Target, a DUF2441 domain-containing protein from Morganella: MDTFYTLDRCLSLKTGMQLTLAVPQCPVIPLQSHATMMLPDGISRHAENYFLNLSVNLVNSDERYSAIIEMMLEDRRRSCFPEKPSRFQSIFACESVKDVTWFRGYSRAPIATPIFEIHSTTNCHRGDMNLLNMNCPPLELSRRLDLYWRGETDVLWDNYTPFWEVLISLPATVGNVVQE

Starting minibinder, 76 residues: KDSFTPEEEFRLFYNQGKAFADGGPKEQYEFLKKNYEKFLSYYRRKGMDKQARLTIEYAAKRAPPDQKEEFEKQLQ

Predicted complex (target, then binder):
């Protein structure tokens, strides 16, 4: 059993809570059917926000670049890294309190956002999230996505520092709140 | 100015991350105290009243004993 650290951005986590996969829900029946076919074991909240959220438009939404990267990452995973946990079936965490407290500021989460332990006995993936940046040519993005799934990194520019996130396959158990 | 420029917002949250990752309890509280009003203003402007209240509670929890009442009275 490994312990990781996650931000409770939705203010919904409680000690002892079981985080589980949910049945995909979408008001558009062909899209609900498609999501169920792609991820028959269910989805995480991340998938609800990026994949099933019909207000996200790949041309006009502020989230378009993140959404495109998420789609490409999952397609690449399914094709070349099927043993790795899907971001659409995972909770995100960090390996240390130090990393998650830095990330709380970096991701513009409120300063008082709680940090919870997450306990996992399942498959996890450690990836450099700083690779996931569309400010590059298409072939370079393709290369970065493969590095992400291989758990590798590279020096993309002067003073590049990787930031290691952990994908934890659901189900997972919420542990204690970290005392700060 | 009455609002944060994008650069000011970036610097505030970047410094938050560094202070809490690299600092101990004293440095973390000093950062929080120094920027407390800025955080509250930012959250309230964005309609994040729950997060504003949590920030007050957090400051009260982190404050030294002789400074806790300053924050606690804001929660009444």

The site comprises the target's helical residues K98, T101, W102, R104 and G105, plus loop residues L11, R108 through T113, and E180. Every structure and outcome here is a computer prediction, with nothing measured at the bench. Substitutions are always in the binder, and each trial is compared with the baseline, the best design up to then.

Q: Binder F20 rests against target T101 and I111, M48 against P110, and R62 hydrogen-bonds to E180's backbone. What do F20Y, M48F and R62Y do?

A: Predicted affinity decreases sharply. Y20 keeps its partners, but F48 and Y62 disengage, and binder F31 and F39 lose target I111. Weakened nonpolar packing may be responsible. The starting design remains the baseline.

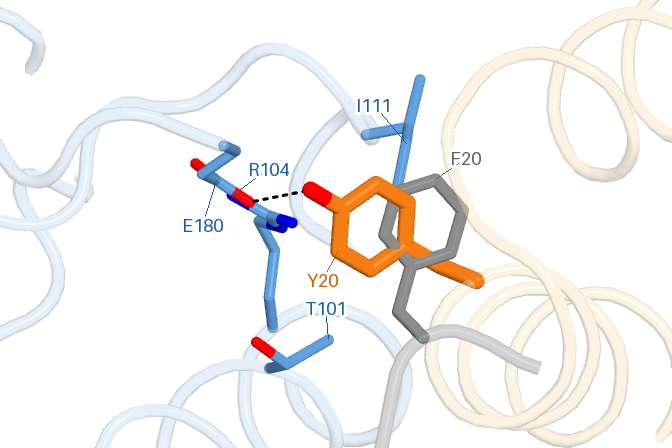
F20Y beside target T101, R104 and I111, with the old side chain gray, the new one orange and target residues blue. Each close-up shows one of several predicted models, with close polar atoms joined by dashes; the description keeps to bonds found in a majority of the models.

Q: Binder F10 grazes target R108, T55 grazes I111 and A112, and D66 and Q67 lie off the interface. How do F10E, T55V, D66E and Q67E fare?

A: Predicted affinity increases, and all four enter the baseline. E10 only brushes R108, and V55 brushes P110. Added negative charge may suit the arginine, and valine the nonpolar proline, though neither substitution is tested alone.

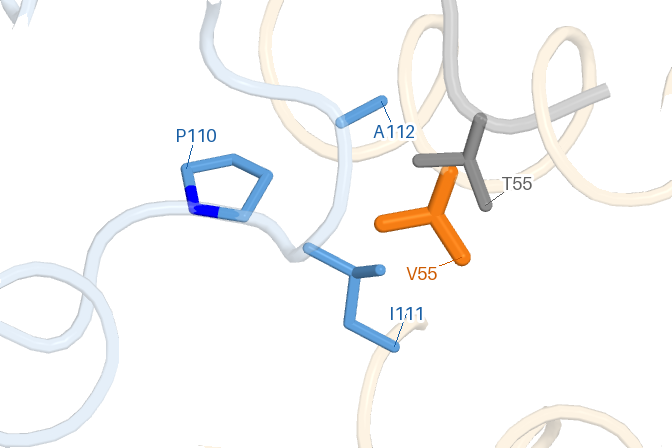
T55V with target P110, I111 and A112.

Q: Binder Y58, in helix 3, now leans on target I111 and A112, while S3 and D49 make no lasting contact. What follows from S3T, D49E and Y58E?

A: Predicted affinity increases, so these carry forward. E58 retains A112, and binder E9 regains packing against target R108. The contacts do not clearly explain the gain.

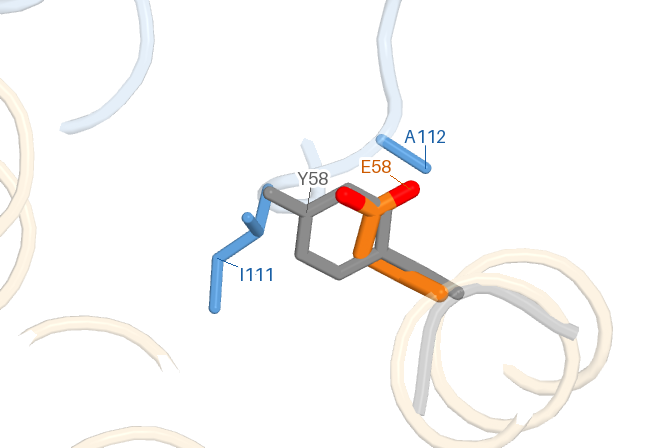
Y58E with target I111 and A112.

Q: Binder G17 skims target T101 and W102. In helix 2, F31 skims I111, L32 presses against it, and Y43 covers P110 while hydrogen-bonding to the R108 and A109 backbone. What about G17E, F31Q, L32I and Y43L?

A: Predicted affinity decreases steeply, with no reliable binding arrangement, so the baseline stays. Leucine cannot make tyrosine's hydrogen bonds, and glutamate may crowd a space that glycine leaves open.

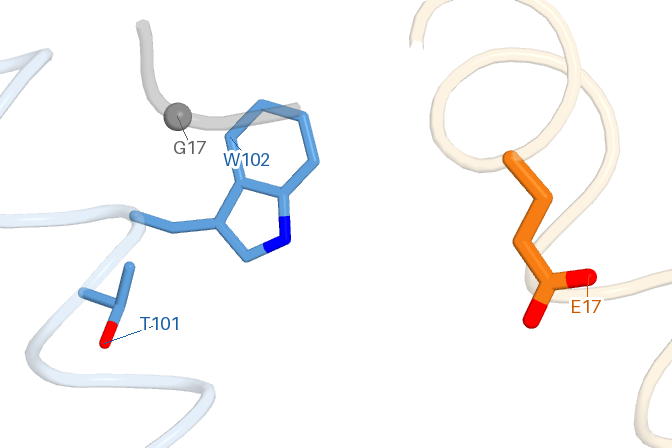
G17E laid onto the baseline's pose, with target T101 and W102.

Q: Binder Q16 hydrogen-bonds to target A109's backbone and touches I111. G17 skims T101 and W102, A21 meets both and K98, and E58 touches A112. What comes of Q16F, G17D, A21K and E58Y?

A: The model cannot place this binder with confidence, and predicted affinity decreases greatly. Phenylalanine lacks glutamine's hydrogen-bonding amide, and lysine near K98 may be repelled. None is kept.

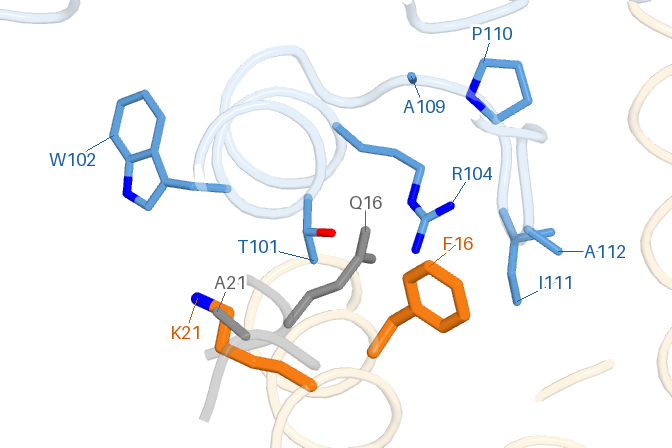
Q16F and A21K with target T101, W102, A109 and I111.

Q: Binder E10 now forms a salt bridge with target R108, Q16 bonds to A109, V55 brushes P110 and R62 brushes E180. What happens with E10L, Q16F, V55I and R62Y?

A: A large decrease in predicted affinity leaves the baseline unchanged. The placement is uncertain, perhaps because nonpolar side chains replace both the salt bridge and the hydrogen bond.

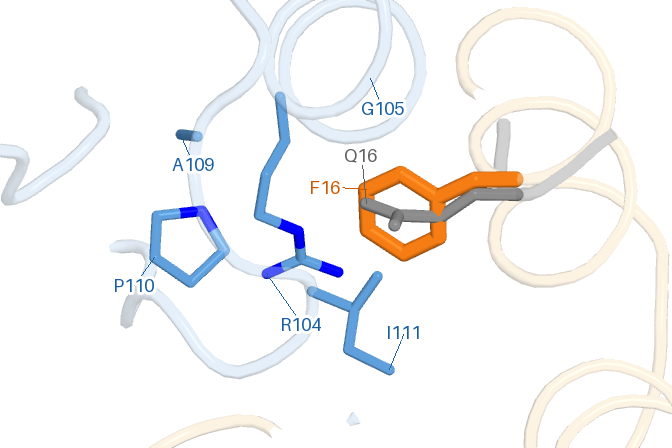
Q16F with target G105, A109 and I111.

Q: Binder E10 pairs with target R108, while Q16, F20 and, lightly, F31 meet I111. Where do E10H, Q16S, F20N and F31Y lead?

A: Predicted affinity decreases heavily, and the set is dropped. H10 and S16 barely reach their partners, and Y31 loses contact. N20 touches T101 and I111 but offers little nonpolar surface. Serine is probably too short to replace glutamine's bond to A109.

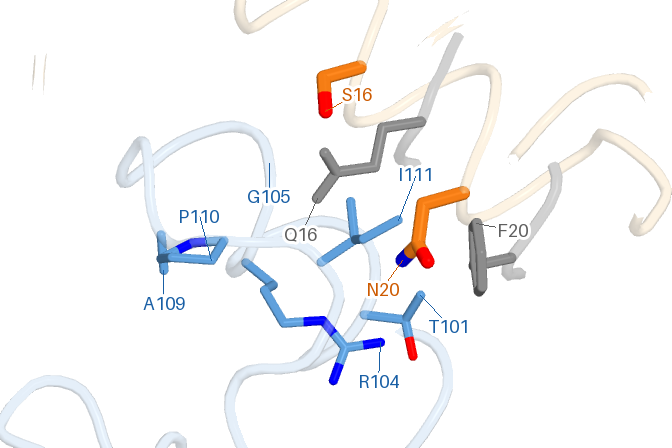
F20N and Q16S with target T101, A109 and I111.

Q: Binder Q16 bonds to target A109, D22 forms a salt bridge with K98, E58 touches A112, and E70 is off the interface. How do Q16F, D22E, E58Y and E70F compare?

A: Predicted affinity decreases sharply, with no dependable pose, and the baseline holds. Q16F recurs in such results and is a plausible cause, although it never appears alone.

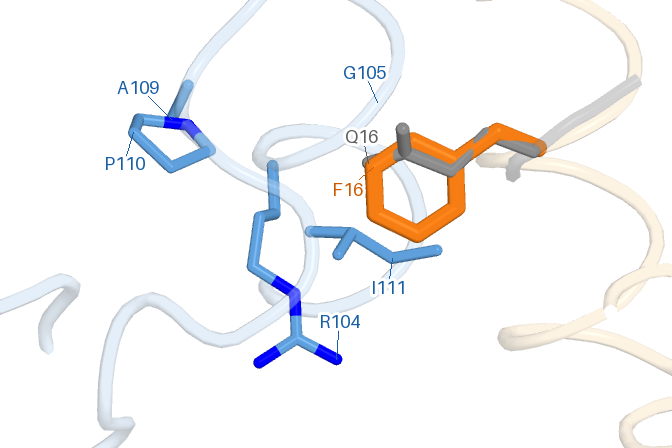
Q16F with target R108's neighbours G105, A109 and P110.

Q: Binder F20 lies against target I111, and K46 has no regular partner. What is the effect of F20L and K46R?

A: The pair is discarded, as predicted affinity decreases greatly. L20 still meets I111 and R46 stays unengaged, but binder F39 loses I111 and D22 loses its bridge to target K98. Taken with the tyrosine and asparagine variants, this suggests that position 20 prefers a wholly nonpolar ring.

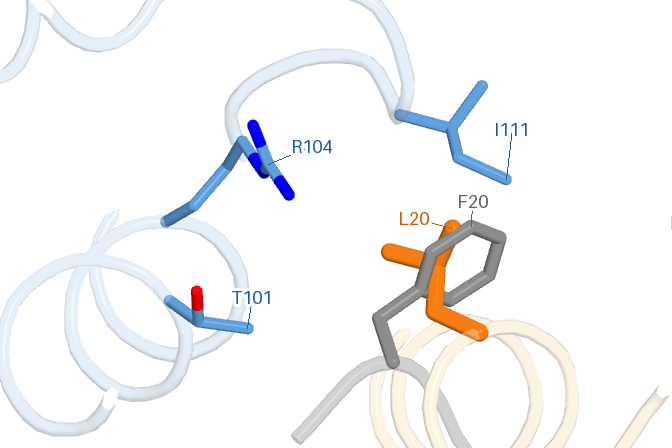
F20L with target T101, R104 and I111.

Q: Binder E10 pairs with target R108, F13 covers G105 and R108, and A21 nestles against K98, T101 and W102. What do E10S, F13R and A21Q bring?

A: Predicted affinity decreases steeply, no trustworthy pose emerges, and the baseline stands. Removing an acid while adding an arginine beside R108 likely turns attraction into repulsion.

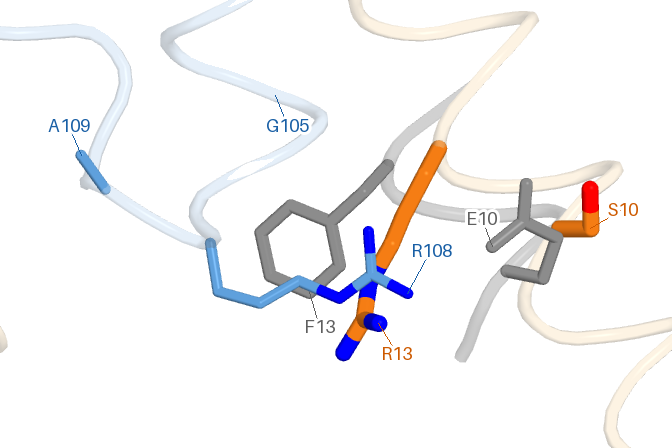
F13R and E10S laid onto the baseline's pose, with target G105, R108 and A109.

Q: Binder R11 makes no lasting target contact, and D22 bridges to target K98. What results from R11E and D22E?

A: Predicted affinity increases, and both join the baseline. E11 stays off the interface, while E22 only grazes K98 and W102, so that salt bridge appears dispensable. The contacts do not explain the gain; a more negative helix 1 may suit this positively charged site.

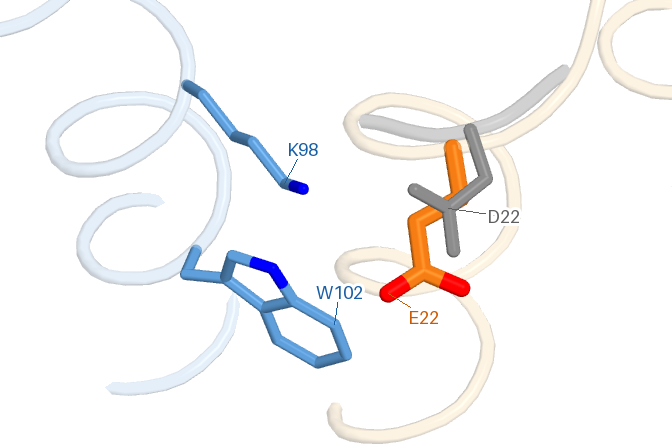
D22E with target K98 and W102.

Q: Binder F13 covers target G105 and R108, and K18 lies along W102. How do F13W and K18R perform?

A: Predicted affinity decreases by a wide margin, so neither stays. R18 keeps W102 and binder E22 gains a bridge to K98, but W13 holds only R108. The larger ring may fit poorly over the helix at G105.

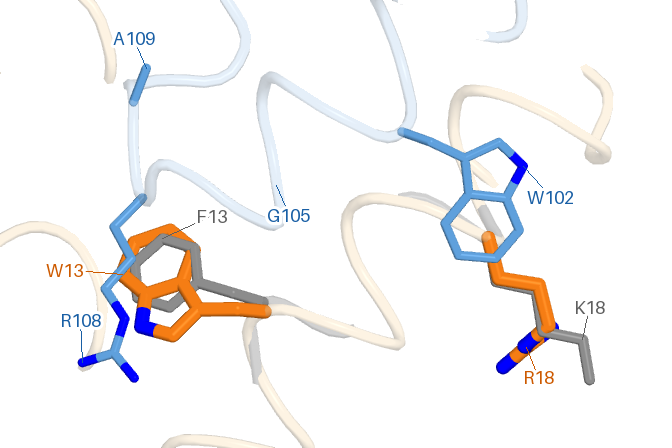
F13W and K18R with target W102, G105 and R108.

Q: Binder E10 pairs with target R108, V55 brushes P110, E58 touches I111 and A112, and E66 is off the interface. What if E10F, V55T, E58Y and E66D restore the starting residues?

A: Predicted affinity decreases sharply, and the baseline is retained. Y58 hydrogen-bonds to E180 and T55 grazes I111 and A112, but F10 merely brushes R108 and binder L54 loses P110. The new bond apparently cannot offset the lost salt bridge and packing.

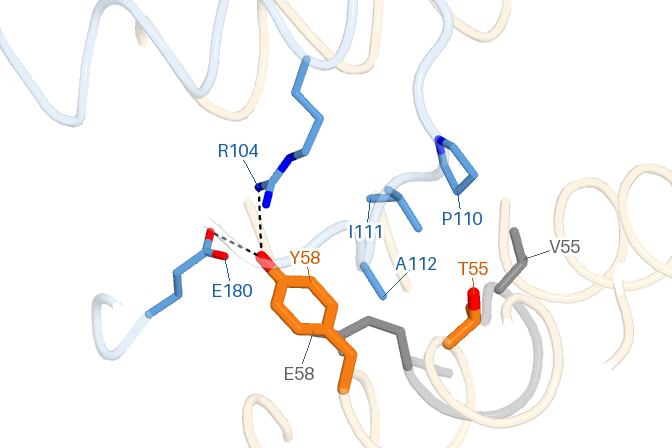
E58Y and V55T with target P110, I111, A112 and E180.

Q: Binder G17 skims target T101 and W102, Y42 leans on R108, and V55 brushes P110. What do G17N, Y42Q and V55F change?

A: Predicted affinity decreases, and they are set aside. N17 meets W102, F55 meets I111, and Q42 disengages. The binder shifts, losing its E9 bridge to R108 and Q16 bond to A109. Added bulk at 17 or 55 may displace it.

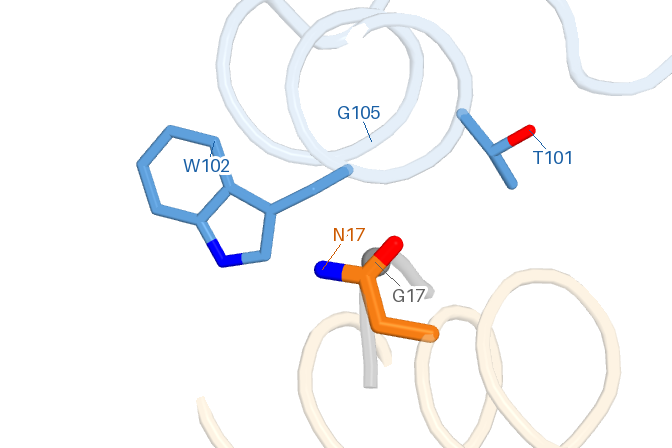
G17N with target T101, W102 and G105.

Q: Binder F13 spans target G105 and R108, with K18 against W102. What about F13H and K18M?

A: Predicted affinity decreases greatly, the pose becomes uncertain, and the baseline stays. Histidine, like arginine and tryptophan, may lack phenylalanine's combination of size and nonpolar surface, though K18M could contribute.

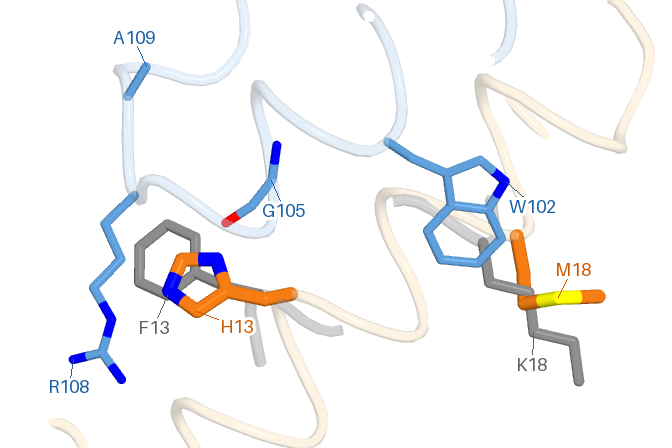
F13H and K18M with target W102, G105 and R108.

The best design comes from trial 11 and carries S3T, F10E, R11E, D22E, D49E, T55V, Y58E, D66E and Q67E. Its predicted affinity is far above the start's, and its interface is modelled with confidence.

Final sequence: KDTFTPEEEEELFYNQGKAFAEGGPKEQYEFLKKNYEKFLSYYRRKGMEKQARLVIEEAAKRAPPEEKEEFEKQLQ

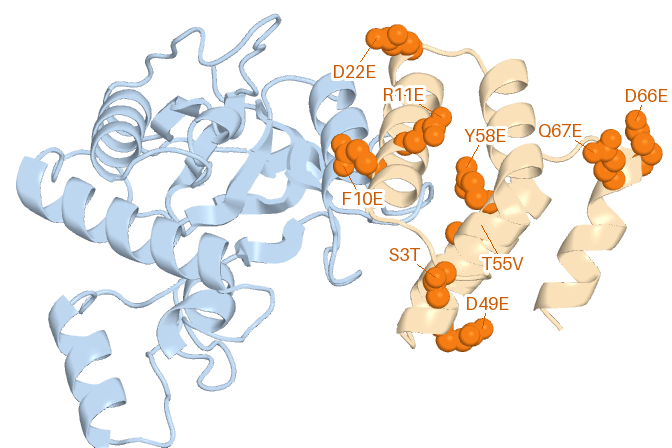
The final complex, target pale blue and binder pale orange, with side chains that differ from the start as orange spheres.

Since substitutions come in groups, preferences at single positions are inferences. The predictions favor surrounding target R108 with acids at binder positions 9 and 10 and aromatic rings at F13 and Y42. They favor nonpolar F20, L32 and F39 around target I111, with Q16 and Y43 hydrogen-bonding to the loop's backbone. Binder Y14, K18 and a small A21 meet target W102, while L54 and E58 lie against A112.

They disfavor replacing F13, Q16 or F20, even with similar residues, enlarging G17, A21 or V55, restoring Y58, and removing negative charge near target R108.